A tryptophan, with its broad double ring, lies on a strand of the target, an immunity protein Imm33 domain-containing protein from Paracidovorax. Around it, other aromatic and charged side chains form the site for a 74-residue minibinder. All structures and binding outcomes here are computed predictions, and none comes from an assay.

Target: MHPDRKVICEKYGSKYHEFLEELNVGVNIESLEMTPVYGVRINPASGTSGWYIWGGSYSEDEDFFKPIHGFHLVRKYPGLSKYLALAPGFKFIVDGDGYEDVWFDSSSLKRAGQSGAG

Starting binder: QKLSQADFDIAIFFLLRKMTGKDSRSDFTVEDWEKAISILKEEREKAKGDPELVRMYDNAIRIYEERLEAKKKQ

In silico complex, binder last:
Amino acid sequence: MHPDRKVICEKYGSKYHEFLEELNVGVNIESLEMTPVYGVRINPASGTSGWYIWGGSYSEDEDFFKPIHGFHLVRKYPGLSKYLALAPGFKFIVDGDGYEDVWFDSSSLKRAGQSGAG
Amino acid sequence: QKLSQADFDIAIFFLLRKMTGKDSRSDFTVEDWEKAISILKEEREKAKGDPELVRMYDNAIRIYEERLEAKKKQ
């Protein structure tokens, strides 16, 4: 039961896109202690939720993101759970001091050949 | 190396938080959105000569203009 996911989707004008917690998220887990935390949901591939989430500066290093099941992310960082039903194309930035933005960026859906496999 | 879209989004988030003093974009008034767009246009002009950075500013301006129009309808 995730009423806060519905609240965030309504607040920011997103369709509710179910987050199946058994699916993979791409995350740099060590970075999540840093602020801000940034998330983007791309079109999901097989076995993935489409989420890529990290804290601090982004890296294009091949190993920057590791797949984990969504329930591990939610258990360790429950404050992120409320964003996870945002539809593909949505991004969020959150800061531990209550700073937040959530928005749709269609350009996150247009990058050909950049769908994650994994 | 090349600035990623993600690093750009984070930089704009903090710039506009500093310039507006608002913790959340959900708290932006029409005036805040207009100020944010003005700031982005000014920064875009400083970025001319870097086509990727100009593209990122143009995308952000388009998104912020859409959010301004949505706010005006509330």
């Amino acid at each position: 039961m995730h009423p806060d996911r519905k609240v965030i989707c309504e607040k920011y004008g997103s369709k509710y896109h179910e987050f199946l917690e058994e699916l993979n998220v791409g995350v740099n887990i060590e970075s999540l202690e840093m602020t801000p935390v940034y998330g983007v949901r791309i079109n999901p591939a097989s076995g993935t939720s489409g989420w890529y989430i990290w804290g601090g500066s982004y890296s294009e290093d091949e190993d920057f993101f590791k797949p984990i099941h969504g329930f591990h992310l939610v258990r360790k960082y429950p404050g992120l759970s409320k964003y996870l039903a945002l539809a593909p194309g949505f991004k969020f930035i959150v800061d531990g001091d209550g700073y937040e933005d959530v928005w749709f960026d269609s350009s996150s859906l247009k990058r050909a050949g950049q769908s994650g496999a994994g | 190396q090349k600035l990623s879209q993600a690093d750009f989004d984070i930089a704009i988030f903090f710039l506009l938080r500093k310039m507006t003093g608002k913790d959340s974009r959900s708290d932006f008034t029409v005036e805040d959105w207009e100020k944010a767009i003005s700031i982005l246009k000014e920064e875009r002009e400083k970025a001319k000569g870097d086509p990727e950075l100009v593209r990122m500013y143009d995308n952000a301006i388009r998104i912020y203009e859409e959010r301004l129009e949505a706010k005006k309808k509330q």

Each substitution is made in the binder, and each design is compared with the current lead, initially the starting binder.

Q: What does Gln5→Trp/Ile63→Leu do?

A: Predicted affinity falls sharply. Gln5, in helix 1, only grazes the target's Lys91, while Ile63, in helix 3, rests on the target's Trp103 and Asp105. The variant has no reliable placement, and either the added bulk or the altered branching could be responsible.

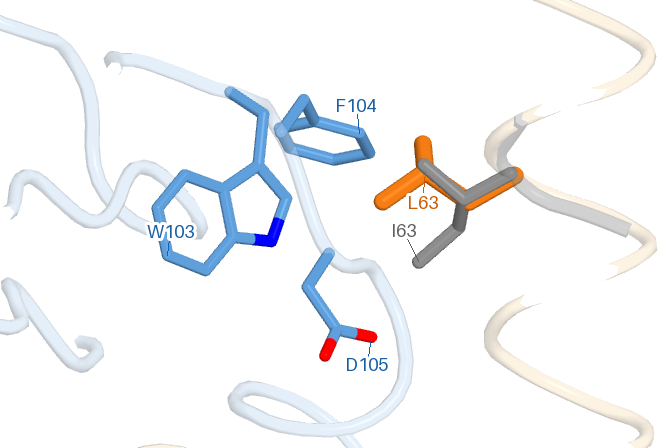
Ile63→Leu near the target's Trp103 and Asp105, with the old side chain gray, the new one orange and target residues blue. In every panel, a dashed line is a polar contact in that particular model; the text counts only contacts that most of the models share.

Q: How does Ile10→Val/Ser24→Glu fare?

A: Predicted binding is essentially unchanged. Valine keeps isoleucine's packing from helix 1 against the target's Pro36 and Tyr38. Loop residue Ser24 skims the target's Tyr12 and Glu100; glutamate forms a salt bridge with the target's Lys11 but sits near the like-charged Glu100, so the effects may cancel. The lead stays.

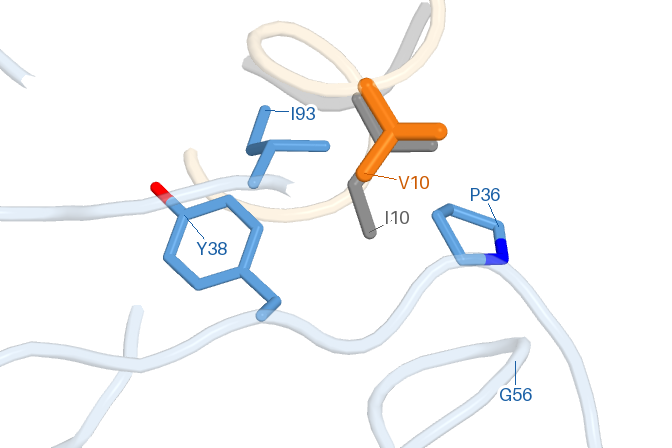
Ile10→Val beside the target's Pro36 and Tyr38.

Q: What follows from Asp7→Glu/Arg17→Phe?

A: This is a much poorer predicted binder. In the lead's helix 1, Asp7 hydrogen-bonds to the backbone of the target's Tyr58, and Arg17 pairs with the target's Asp95 while lying against Tyr99. Phenylalanine cannot form that salt bridge, but with two substitutions and no dependable pose, the cause is uncertain.

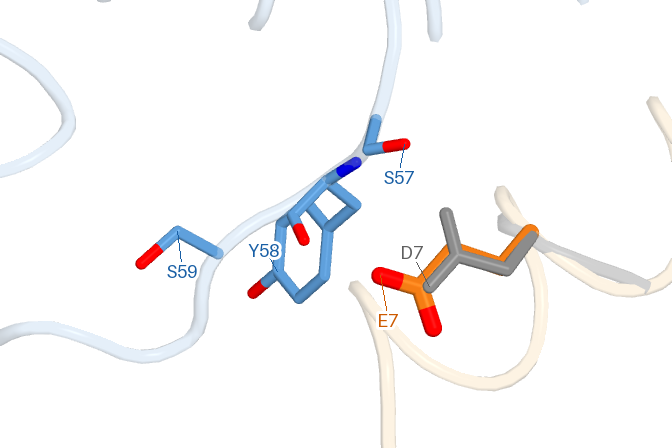
Asp7→Glu near the target's Ser57 and Tyr58.

Q: What about Gln5→Lys alone?

A: It is predicted to impair binding. The variant's position on the target is uncertain, and glutamine's faint contact with the target's Lys91 does little to explain the loss.

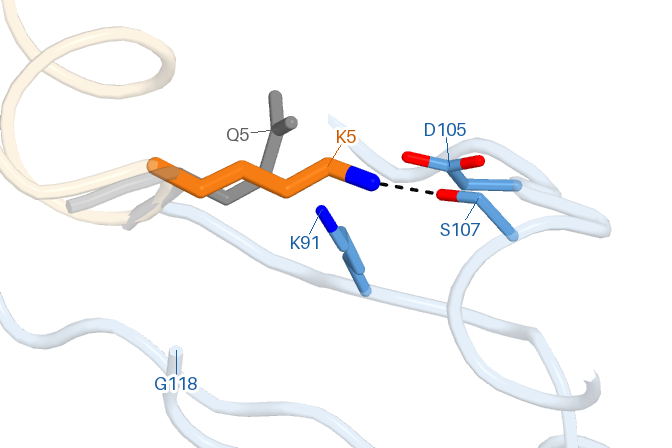
Gln5→Lys with the target's Lys91, Asp105 and Ser107.

Q: How does Asp7→His/Phe13→Lys compare?

A: Predicted affinity drops steeply. Phe13, in helix 1, lies across the target's Ile93, Tyr99, Glu100 and Asp101. A flexible, charged lysine probably replaces that ring poorly, although Asp7's bond to the target's Tyr58 is also at stake and no trustworthy pose emerges.

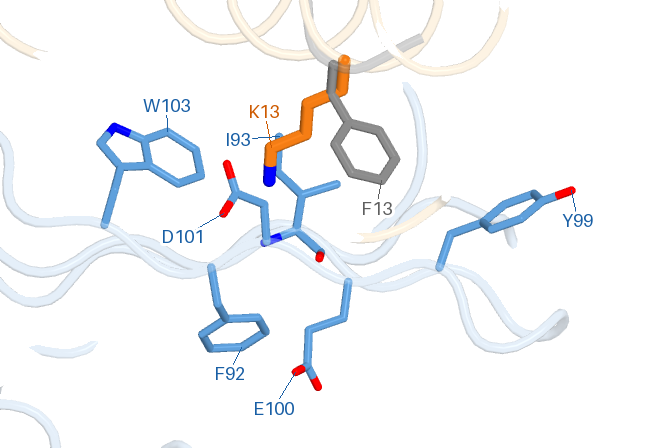
Phe13→Lys among the target's Ile93, Tyr99, Glu100 and Asp101.

Q: What happens with Arg25→Met?

A: It is predicted to improve binding greatly. Arginine, in a binder loop, makes a salt bridge with the target's Asp101 and a backbone hydrogen bond with Glu100. Methionine gives up both and packs against the target's Tyr99 and Asp101, while the binder's Phe14 gains contact with the target's Asp95. A slim, uncharged chain may let this region settle more closely. This design becomes the current lead.

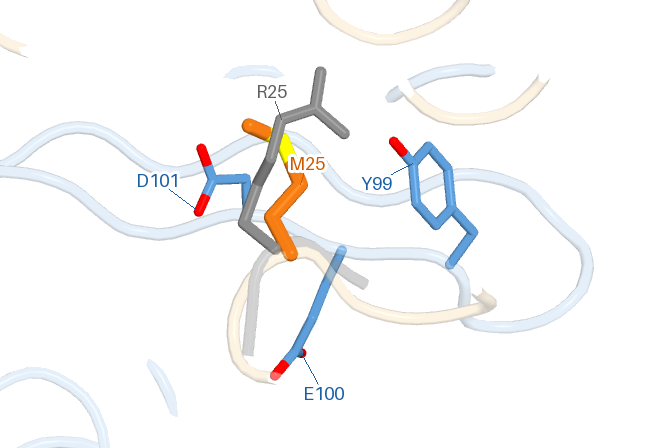
Arg25→Met beside the target's Tyr99, Glu100 and Asp101.

Q: What is the effect of Ala6→Val?

A: The result is a far poorer predicted binder. Both side chains contact the target's Tyr38, Trp54 and Tyr58, but with valine the binder's Asp7 loses its hydrogen bond to Tyr58. The branched side chain may be too bulky for this aromatic niche, nudging helix 1 aside.

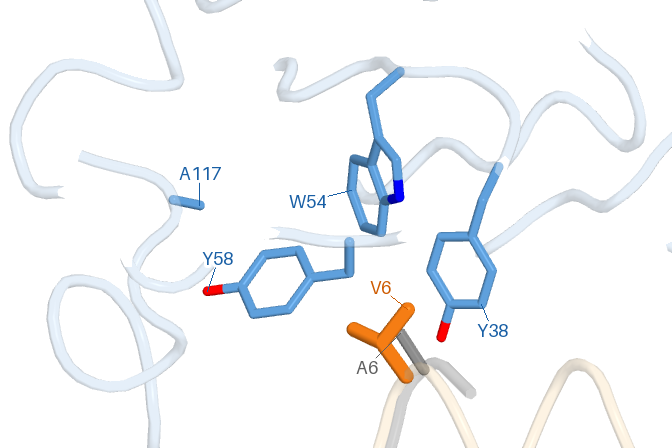
Ala6→Val among the target's Tyr38, Trp54 and Tyr58.

Q: And Lys22→Phe?

A: Predicted affinity falls. Old and new side chains alike only brush the target's Tyr99 from a binder loop, so the contacts leave this decline unexplained.

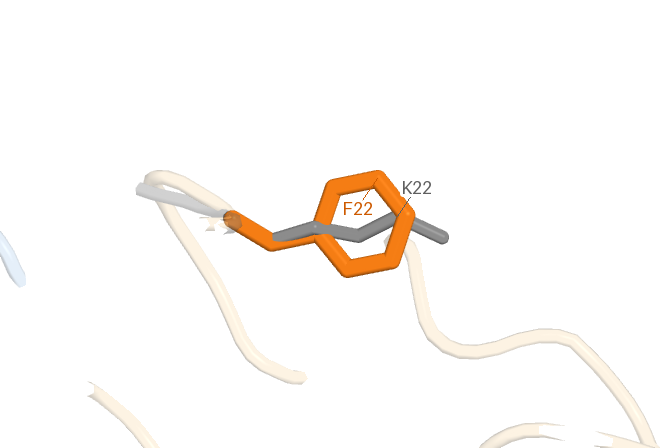
Lys22→Phe, with no target residue close enough to be drawn.

Q: Where does Gln5→Glu/Ala6→Ser lead?

A: The pair is predicted to impair binding severely. Gln5 now lightly touches the target's Lys91, Ala117 and Gly118, and Ala6 occupies the aromatic niche. A hydroxyl may suit those rings poorly, but the variant has no clear pose and the two effects cannot be separated.

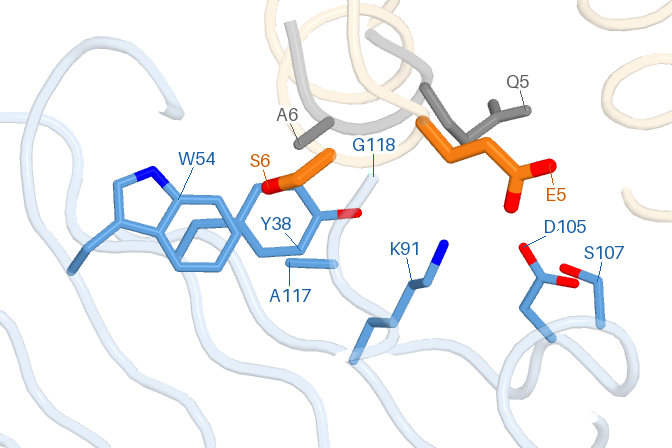
Gln5→Glu/Ala6→Ser near the target's Tyr38, Trp54 and Lys91.

Q: What comes of Met25→Trp/Arg62→Leu?

A: Predicted affinity falls a long way. Met25 fits against the target's Tyr99 and Asp101, while Arg62, in helix 3, just reaches the target's Asp105 and Ser106. Tryptophan could crowd the loop, or the lost positive charge could matter; without a reliable pose, both remain guesses.

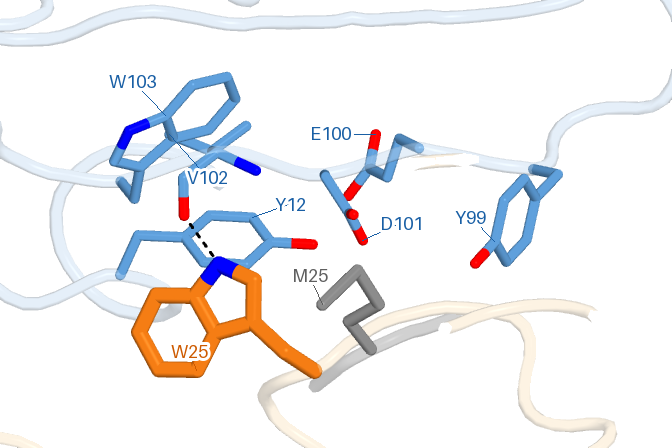
Met25→Trp near the target's Tyr99, Glu100 and Asp101.

Q: How does Ser4→Pro/Phe13→Leu perform?

A: It is a much poorer predicted binder. Loop residue Ser4 leans on the target's Tyr58. Phe13 covers the target's Ile93, Asp95, Tyr99, Glu100 and Asp101, with a backbone hydrogen bond to Tyr99. Proline restricts the backbone and leucine shrinks the packing surface, and together they yield no convincing placement.

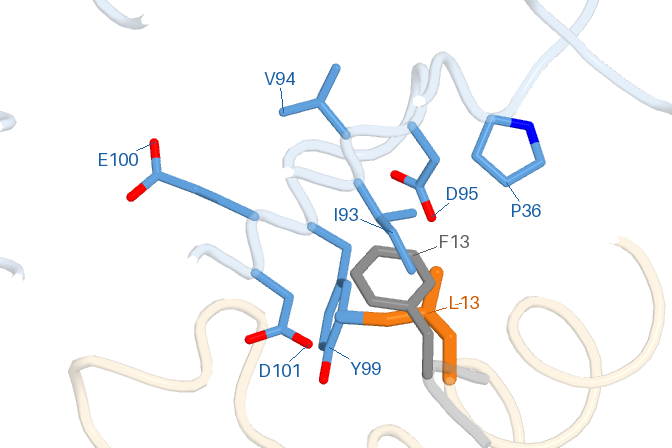
Phe13→Leu near the target's Ile93, Asp95 and Tyr99.

Q: What does Phe13→Leu do by itself?

A: Predicted affinity again falls sharply. This substitution alone is enough to leave the pose unresolved. Being hydrophobic seems insufficient: the patch around the target's Ile93 and Tyr99 apparently needs a broad, flat ring.

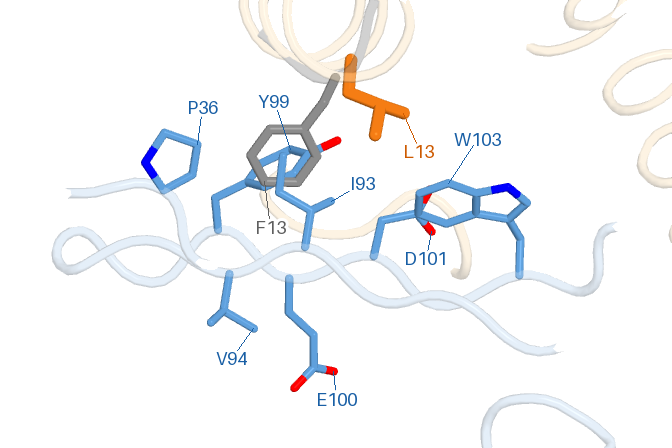
Phe13→Leu with the target's Ile93, Tyr99 and Asp101.

Q: What about Asp7→Ser?

A: Predicted binding holds about level, and the lead stays. Serine gives up the hydrogen bond to the target's Tyr58 and only grazes that residue. The bond thus looks dispensable, and its loss alone probably does not explain the Ala6→Val result.

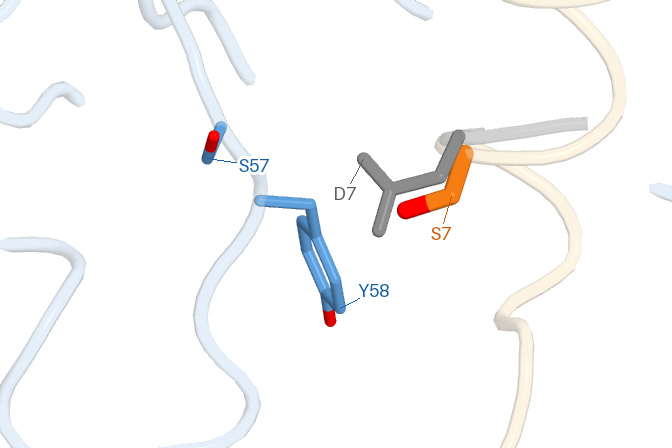
Asp7→Ser beside the target's Ser57 and Tyr58.

Q: How does Phe8→Leu/Met56→Leu fare?

A: This is a better predicted binder and becomes the current lead. Neither position, in helices 1 and 3 respectively, steadily touches the target before or after. Elsewhere, the binder's Ala6 gains a backbone hydrogen bond with the target's Ala117, Arg62 a salt bridge with Asp105, and Arg67 contact with Trp103. The binder's Ala6 leaves the target's Tyr58, and its Asp9 moves away from the like-charged Asp105. The helices may repack slightly, though neither leucine can be credited individually.

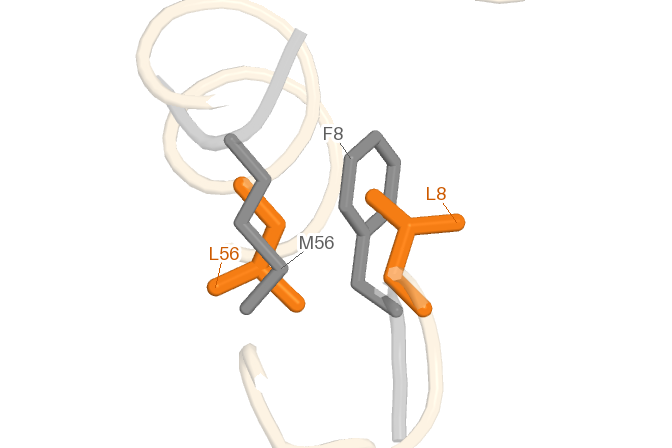
Phe8→Leu/Met56→Leu, with no target residue near enough to be drawn.

Q: What follows from Gln5→Asn?

A: It is predicted to impair binding heavily. Asparagine keeps the amide on a shorter chain, yet the variant has no dependable pose. Glutamine's light contacts with the target's Lys91, Ala117 and Gly118 do not account for such sensitivity.

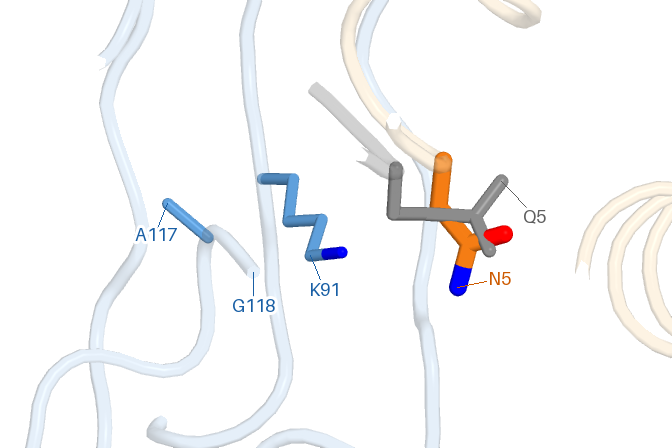
Gln5→Asn near the target's Lys91, Ala117 and Gly118.

Q: What happens with Arg17→Met?

A: Predicted affinity falls steeply, and the pose becomes uncertain. In the current lead, Arg17 forms a salt bridge with the target's Asp97, and meets Tyr99 through packing and a backbone hydrogen bond. Methionine, like phenylalanine earlier, lacks the charge, suggesting that this acidic edge needs a positive partner.

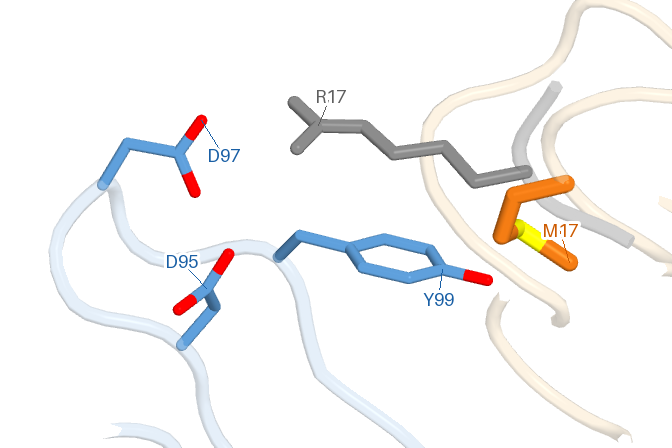
Arg17→Met near the target's Asp95, Asp97 and Tyr99.

The best design overall carries Phe8→Leu/Arg25→Met/Met56→Leu. It is a far better predicted binder than the start, with a confidently modelled interface.

Final binder: QKLSQADLDIAIFFLLRKMTGKDSMSDFTVEDWEKAISILKEEREKAKGDPELVRLYDNAIRIYEERLEAKKKQ

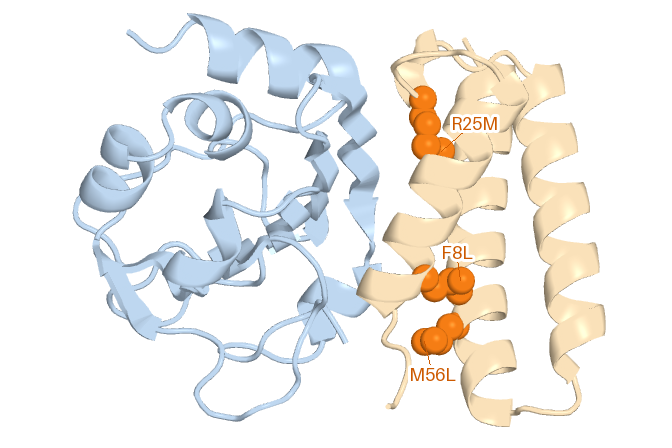
The whole final complex, with the target pale blue, the binder pale orange and side chains that differ from the start as orange spheres.

For this target, the predictions favor an interface built around the binder's helix 1. It offers a small Ala6 to the target's Tyr38 and Trp54, a hydrogen bond from Asp9 to Tyr38, and hydrophobic Ile10 and Phe14 to Pro36. Further along, it needs the aromatic Phe13 over the target's Ile93 and Tyr99, and the positive Arg17 by Asp97.

Beyond that helix, the predictions favor methionine over arginine at binder position 25, and leucines at 8 and 56 as a pair. In helix 3, Ile63 rests on the target's Trp103, while Arg62 and Arg67 pair with the target's Asp105 and Asp101. Binder position 7 tolerates serine. The changes to avoid are added bulk at 6, loss of the ring at 13 or the charge at 17, phenylalanine at 22, and replacement of Gln5, which matters more in these predictions than its contacts suggest.